The target is the ubiquinol-cytochrome c reductase iron-sulfur subunit from Betaproteobacteria.

Target sequence: MNNKPNIPLQHPELLMSSRRAMLRATVSMGAIGVVATAIPFVESMSPSARTRAEAGPVEVDISQLAPGNLLLTAWRGRPIWILHRTKEELAALPKMESLLADPHSLASQQPPEMQNLHLQEGWRSIKPEYLVLVGICTHLGCTPTYMPQPGSLDANWPGGFFCPCHGTRYDLSGRVLSNFPAPLNLPVPPYFFESDTRIKIGALKNDDDQNWQPDVW

Starting minibinder: QPPPFLIPYLRMKIAAFRADPDDDGAFRRFKNLAETLIRNLGDSDDAELRRLLAEMQALVDEQERRRAAQ

Structure prediction before any mutation:
């Protein structure tokens, strides 16, 4: 019963990091299921056509992404996260600054167009509620776990992403806490909103051909 | 102020790139990292960081010259 056929598209460690994440994982499996039904079609294409399709932008429907939930998708075969942040999660971000190694993301990787997204608020996003990240730890490439509940990791844990491989901690904007081994914040990929309910990952509004690649790929 | 582990990380990335500069994916990732850091931290007071960023820029420029000559 615990051996689900979609295990490669679902990361149990991300979902089992908190009770909210586990409850939200059930709702999010529907969105992952839509992406998963497209993957076998892409794999049936010729190698060169499949390579071109995998390199192209990905459109994501966020209409069912409730506050507090993490949506898992992919771009260029790499994990992309979309987090709908609650008002409480957003309000906590400015308070993190003294704990962060790079609070303004000067060393982290994002396109120039994405570099200055609300640095004082700590949002790292076009719209405050929707965070988009490359879900790959910048230390050695493990998959961090979404652990939003304060206190869930230890008494001083304010909520964020936790990498189990070497213990790196990230806040709810993917910014690395000081004294952990990852050198960089989680990357922000190129993206824009096509509408209030649709995000296009891997493109900017007037530039559909992004050659951007973060060091973690 | 640069993150605490940035300098040792860049030394590792420079060494790895020097070992295999002709891989297209590795070059694109190295160039993107260099451009981001130079844009944001090129005026840093940390002299070792400035030296590493200059070395990264020189490696990118050399690889671009080699690719243009092919």
């Amino acid at each position: 019963m615990n051996n689900k056929p979609n295990i490669p598209l679902q990361h149990p460690e991300l979902l089992m990091s908190s009770r909210r994440a586990m409850l939200r994982a059930t709702v999010s499996m529907g969105a992952i299921g839509v992406v998963a039904t497209a993957i076998p079609f892409v794999e049936s294409m010729s190698p060169s056509a499949r390579t071109r399709a995998e390199a192209g932008p990905v459109e994501v429907d966020i209409s069912q992404l409730a506050p507090g939930n993490l949506l898992l998708t992919a771009w260029r075969g790499r994990p992309i996260w979309i987090l709908h942040r609650t008002k409480e999660e957003l309000a906590a971000l400015p308070k993190m600054e003294s704990l962060l190694a790079d609070p303004h993301s000067l060393a982290s990787q994002q396109p120039p167009e994405m570099q200055n997204l609300h640095l004082q608020e700590g949002w790292r996003s076009i719209k405050p509620e929707y965070l988009v990240l490359v879900g790959i730890c910048t230390h050695l490439g493990c998959t961090p776990t979404y652990m939003p509940q304060p206190g869930s990791l230890d008494a001083n844990w304010p909520g964020g992403f936790f990498c189990p491989c070497h213990g790196t901690r990230y806040d709810l904007s993917g910014r690395v806490l000081s004294n952990f081994p990852a050198p960089l914040n989680l990357p922000v990929p190129p993206y824009f909103f096509e509408s209030d309910t649709r995000i296009k990952i891997g493109a900017l509004k007037n530039d559909d051909d992004q050659n951007w690649q973060p060091d973690v790929w | 102020q640069p993150p605490p582990f940035l300098i040792p990380y860049l030394r590792m990335k420079i060494a790895a790139f020097r070992a295999d500069p002709d891989d297209d994916g590795a070059f694109r990732r190295f160039k993107n990292l260099a451009e981001t850091l130079i844009r944001n931290l090129g005026d840093s007071d940390d002299a070792e960081l400035r030296r590493l960023l200059a070395e990264m820029q020189a490696l990118v420029d050399e690889q671009e010259r080699r690719r243009a000559a092919q």

Every structure and outcome here is a computed prediction, with no binding measurement behind it.

What happens when step 1 makes the changes K13L+R28E+N32M+L41K in the starting binder?

Prediction: Binding is expected to weaken greatly. The binder's K13 forms a salt bridge with the target's D215, which leucine cannot do, and L41K puts a charge where leucine rests against target L106 and A107. Either could matter, but the variant has no reliable modelled placement. The starting design remains the template, the best design so far on which each step builds.

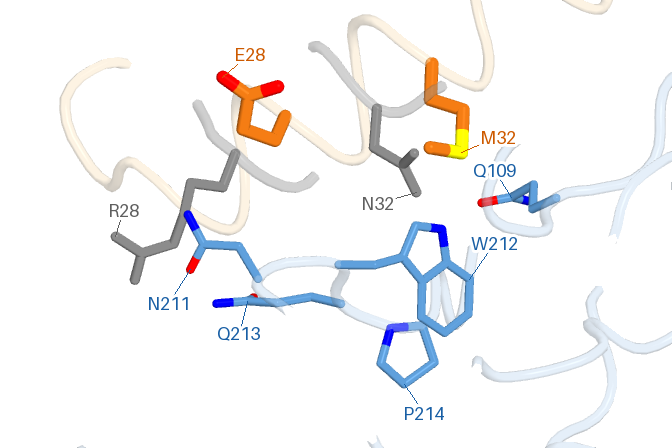
N32M and R28E near target Q109 and N211 to P214, with old side chains gray, new ones orange and target residues blue. These views use one predicted model apiece and draw its polar contacts as dashes; some don't hold up in repeat predictions, and the text doesn't count them.

How does step 2 fare with N32L+L33Q+R39M+N40Y, all in the binder's second helix?

Prediction: It is far inferior by the score. In the template, N40 hydrogen-bonds to the target's L106 backbone and to Q115, while R39 lies against target P112. A bulky tyrosine may not fit where that small amide does, although the new contacts cannot be modelled with confidence.

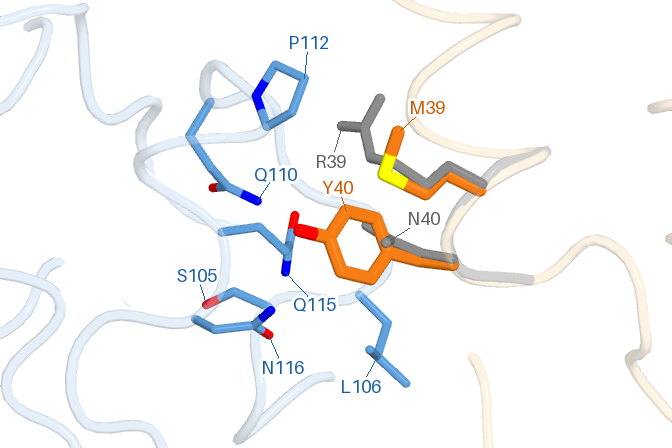
N40Y and R39M, overlaid on the template's pose, near target L106, P112 and Q115.

What should we expect from R28Y+R29K+T36S in step 3?

Prediction: These changes are expected to hurt. S36 gains a hydrogen bond to the backbone of target S108, but K29 loses arginine's contacts with target Q213 and W217 and sits near the target's R78, where the positive charges may repel. The binder's Y9 also loses its hydrogen bond to target D215.

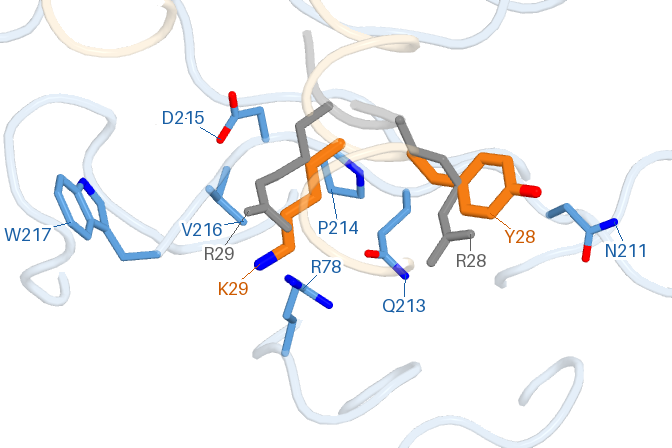
R29K and R28Y beside target R78, Q213, D215 and W217.

Step 4 alters both helices with F5N+K13I+R29Q+N40P. What follows?

Prediction: Predicted binding falls sharply, and no dependable complex emerges. The changes remove both positive side chains that meet target D215, along with the hydrogen bonds of binder N40. Proline may also distort the second helix.

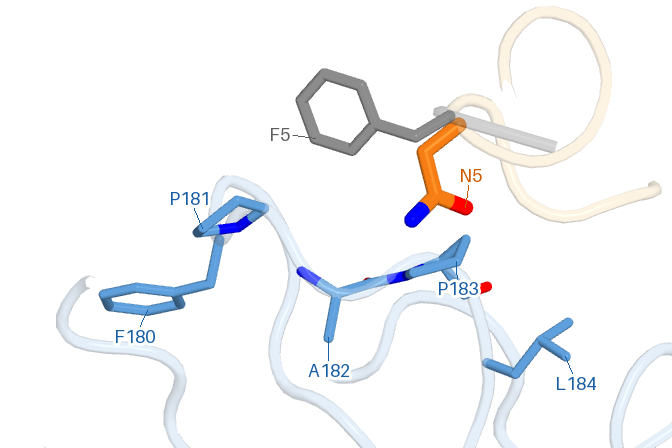
F5N, overlaid on the template's pose, beside target F180 to L184.

And what of L6I+R39K+N40L in step 5?

Prediction: The set is expected to hurt badly. Two changes keep their chemical character, at contacts with target A107 and P112. Leucine, however, cannot reproduce N40's hydrogen bonds to target L106 and Q115. That makes N40L the natural suspect, though the variant's position is too uncertain to confirm it.

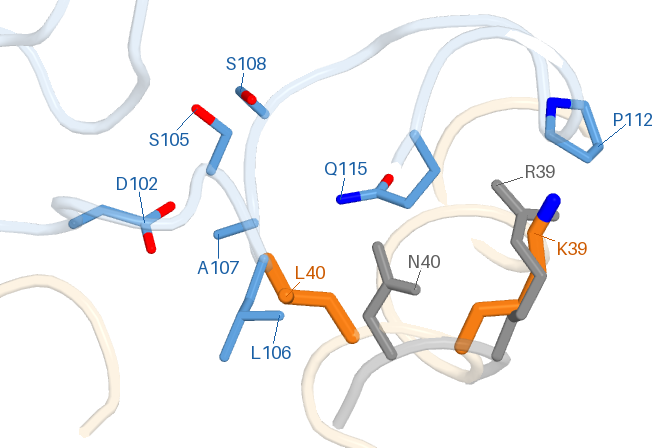
N40L and R39K, overlaid on the template's pose, near target L106, P112 and Q115.

Where does F5Q+A19R+N32Q+L33Q take the design in step 6?

Prediction: It is far superior by the score and becomes the template. N32 only grazes the target, whereas Q32, one carbon longer, lies against target W212 and hydrogen-bonds to the Q213 backbone. Binder Q5 keeps the contact with target P183, Q33 loosens the one with Q109, and R19 makes no lasting contact. The reach of Q32 is a plausible cause, but the four changes arrive together.

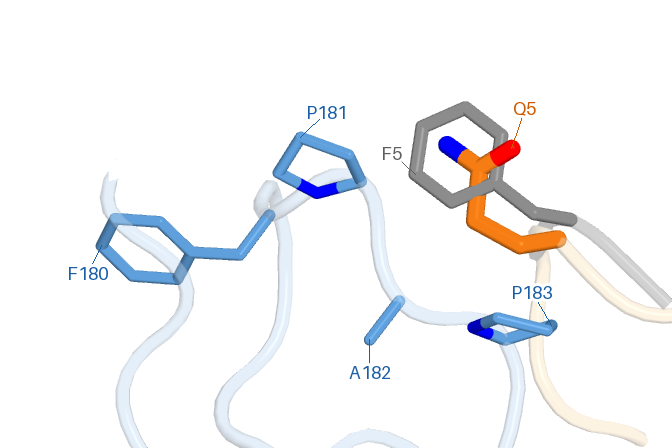
F5Q beside target F180 to P183.

What does step 7 do to this template with Q33N+L37W+L41M?

Prediction: It is predicted to weaken binding greatly. N33 hydrogen-bonds to target D215, W37 bonds to the backbone of target A107, and M41 keeps leucine's partners. Yet binder R29 and R39 lose their packing against target D215 and P112, and N40 loses its bond to Q115. Accommodating tryptophan may shift the helix.

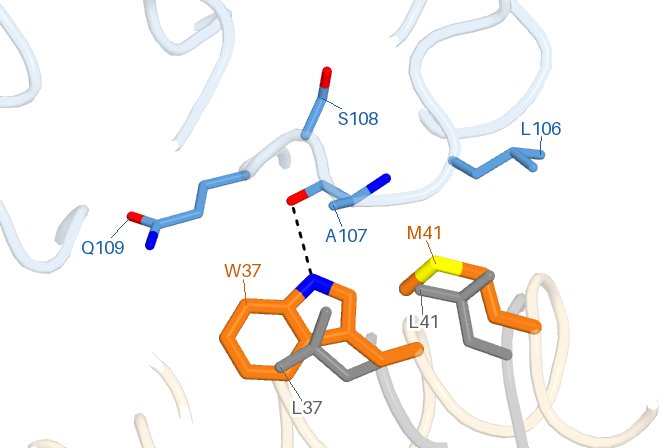
L37W and L41M along target L106 to Q109.

Step 8 brings G25A+Q32R+E35R+T36Q. Which way does it go?

Prediction: The variant is inferior by the score. Q36 reaches the backbone of target S108, and R32 trades the bond to the target's Q213 backbone for a salt bridge with D209. Binder positions 25 and 35 have no stable partners. That trade, or the lost packing of binder R29 and R39, may outweigh the gains.

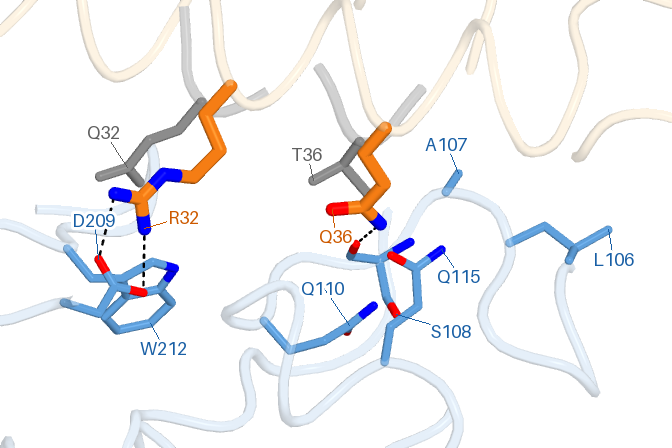
T36Q and Q32R with target S108, Q110, D209 and W212.

How does the binder respond to Y9W+K13Y+Q32D+Q33H in step 9?

Prediction: Much weaker binding is expected, with no trustworthy arrangement to inspect. The template's Y9 sits against target P183 and L184, where tryptophan may be too large. Removing K13 and adding D32 also makes the binder more negative near the target's acidic D215.

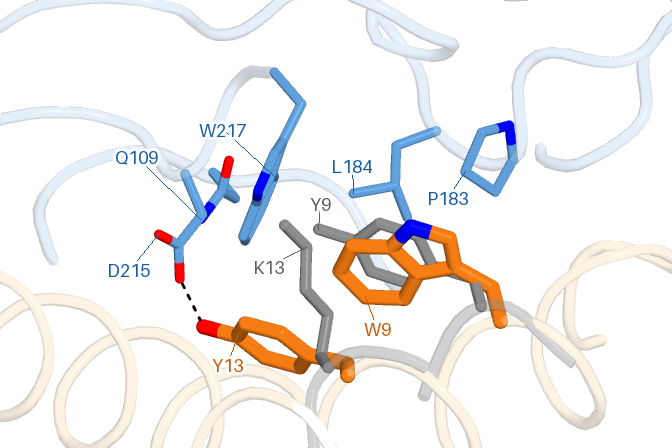
Y9W and K13Y near target P183, L184 and D215.

What comes of M12R+G25D+T36Q in step 10?

Prediction: This combination is predicted to strengthen binding, and all three changes enter the template. Where T36 only brushes the target, Q36 hydrogen-bonds to the backbones of target S108 and Q110. A long amide seems suited to this loop. Still, T36Q also appears in the inferior step 8, and binder R12 and D25 may contribute despite having no steady contact.

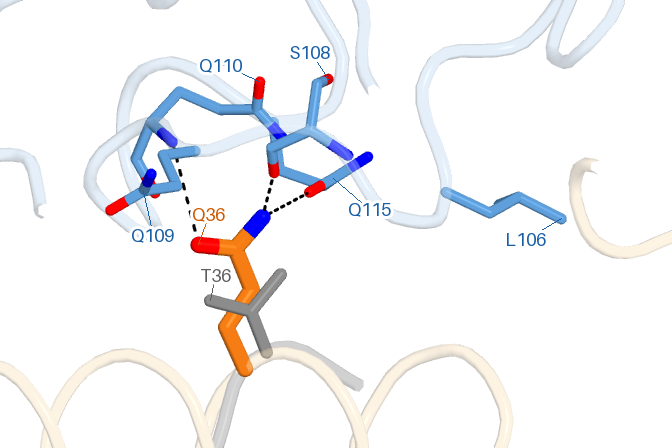
T36Q beside target S108, Q109 and Q110.

Step 11 tries P3Y+R28Y+R29F+Q36N. Does it help or hurt?

Prediction: It is expected to hurt. Y28 gains packing and backbone hydrogen bonds at target N211 and W212. Against that, F29 cannot keep arginine's salt bridge with target D215, the shorter N36 loses the bond to target Q110, and Y3 gives up target A101.

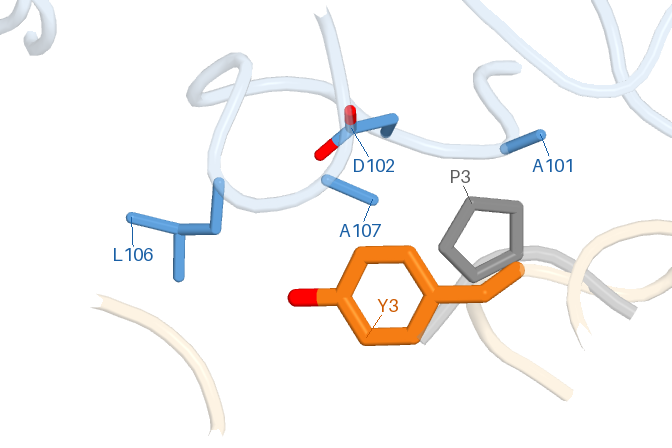
P3Y near target A101, D102 and A107, with the old binder overlaid on the new pose.

What about P2I+R29K+Q32M in step 12?

Prediction: By the score, it is inferior to the template. M32 still touches target W212 but has no amide to bond with Q213. K29 loses the salt bridge to target D215 and again approaches R78, suggesting that positive charge alone does not replace arginine. I2 merely skims target A101.

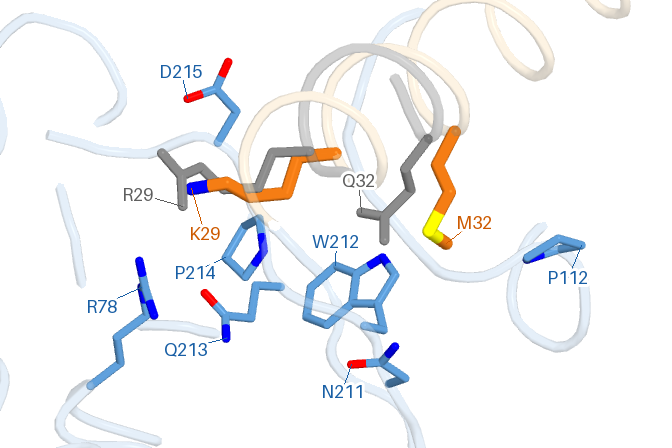
R29K and Q32M with target R78, W212, Q213 and D215.

How does Q5H+Q32R+D46N compare in step 13?

Prediction: The changes are predicted to weaken binding. H5 adds a hydrogen bond to the backbone of target F180 and contact with P181, while binder N46 has no regular partner. R32 forfeits the bond to target Q213, and binder P3 loses target A107, which together may cost more than histidine adds.

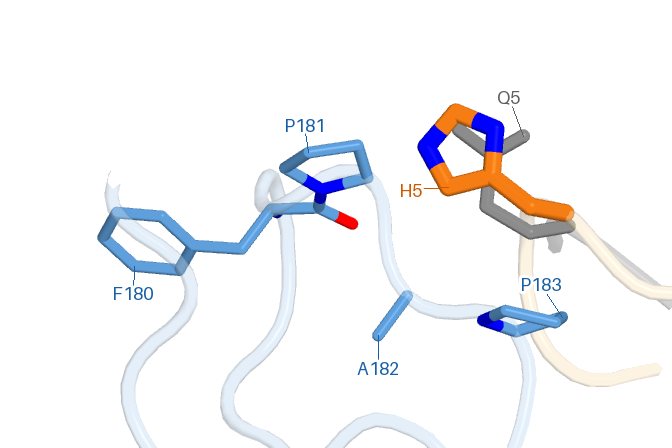
Q5H next to target F180, P181 and P183.

Suppose we take Q5G+K31E+Q33R+D46N as step 14. What then?

Prediction: The result is far inferior by the score. R33 makes a salt bridge with target D215 and bonds to the A107 and S108 backbones. Meanwhile binder R29 loses its own bridge to D215, perhaps through competition, and Q32 loses its packing against target W212. G5 scarcely meets target P183, and the other two changes make no consistent contact.

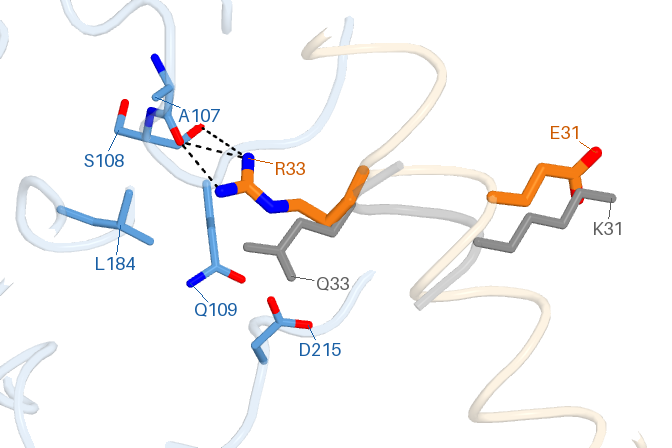
Q33R and K31E, with target A107, S108, Q109 and D215.

What is the effect of Q5H+D24E+Q32R+L37F in step 15?

Prediction: A large loss of binding is predicted. H5 and R32 behave much as in step 13, E24 has no steady partner, and F37 touches target Q109 as well as A107. Binder K13 now loses its salt bridge to target D215, and R29 its packing there. As in step 7, a large ring at position 37 may unsettle the interface.

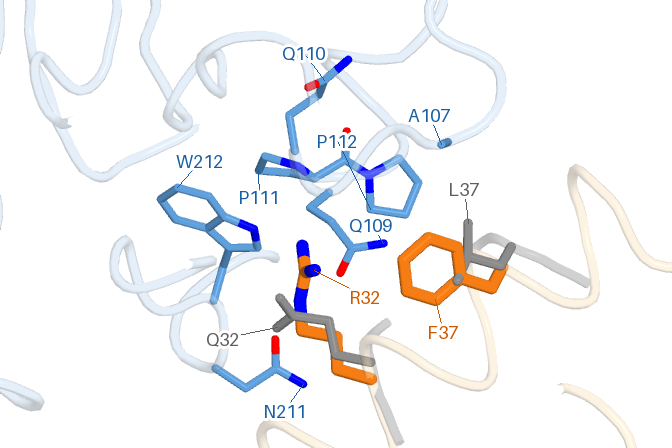
Q32R and L37F near target A107, Q109 and W212.

Step 16 replaces three glutamines through Q5N+Q32N+Q33L. How does it rank?

Prediction: It is greatly inferior by the score. N5 bonds to the backbones of target F180 and P181, and L33 regains target Q109, but N32 lacks the bond to target Q213. Positions 32 and 33 are back to their starting residues, hinting that they matter in step 6. The contacts alone do not explain so large a drop.

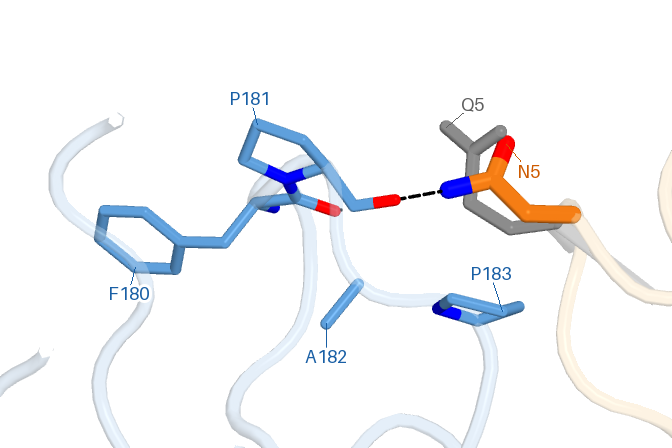
Q5N alongside target F180, P181 and P183.

What do L6M+Q32L+N40K produce in step 17?

Prediction: They are expected to hurt severely, and the binder cannot be placed reliably. L6M alters a contact with target A107, while the other changes remove amides that bond to target Q213, L106 and Q115. Losing those anchors is a likely cause.

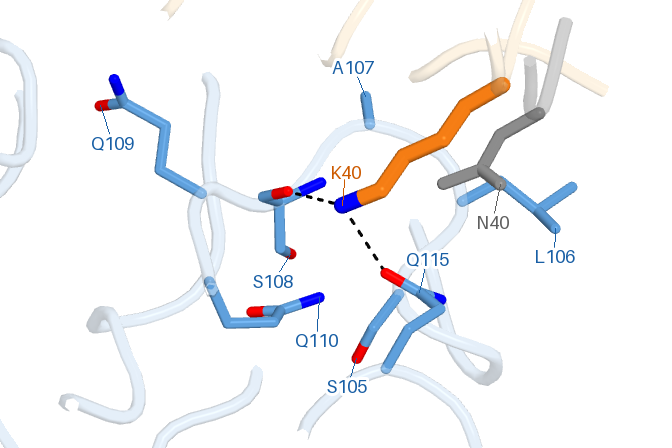
N40K beside target S105 to Q110 and Q115.

And how does Q1E+P3Y+Y9F+Q32M do in step 18?

Prediction: Binding is predicted to be far weaker. The changes replace the proline lying against target A101, D102 and A107, strip the hydroxyl from binder Y9, and remove the amide that bonds to target Q213. Without a credible model of the complex, their shares remain unknown.

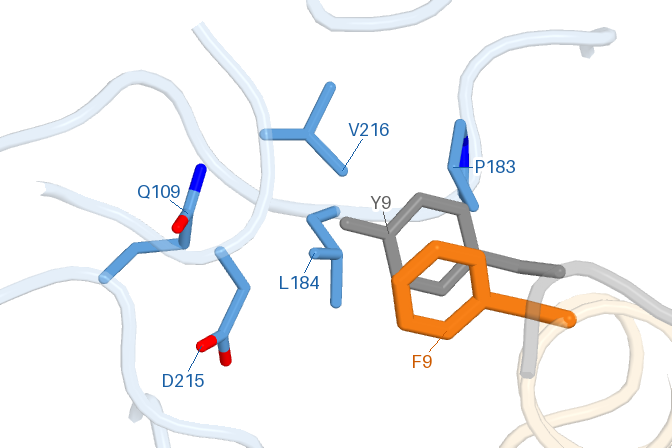
Y9F near target P183, L184 and D215.

The best design overall is the template from step 10, carrying F5Q+M12R+A19R+G25D+N32Q+L33Q+T36Q. It is far superior to the start by the score, and its interface is modelled with confidence.

Final sequence: QPPPQLIPYLRRKIAAFRRDPDDDDAFRRFKQQAEQLIRNLGDSDDAELRRLLAEMQALVDEQERRRAAQ

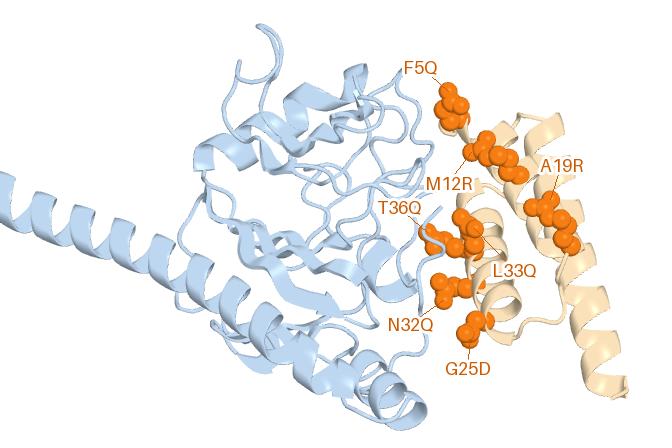
The whole final complex, with the target pale blue, the binder pale orange and side chains that differ from the start as orange spheres.

So what does this target want from a binder? The predictions favor amides on the second helix that reach the backbone of its loops: Q32 to target Q213, Q36 to target S108 and Q110, and N40 to target L106, with a further bond to Q115. They also favor binder K13 and R29 both pairing with target D215. Packing completes the site, with binder P3, L6, L37 and L41 around target A107, Q5 and Y9 against target P183, and R39 against target P112.

Since changes always come in groups, the cautions are inferences. The predictions disfavor designs that replace the binder's Y9, K13, Q32, N40 or even the lightly touching Q33, and those with lysine at 29 or a large aromatic ring at 37. An added hydrogen bond or salt bridge is not expected to help when the established contacts are given up for it.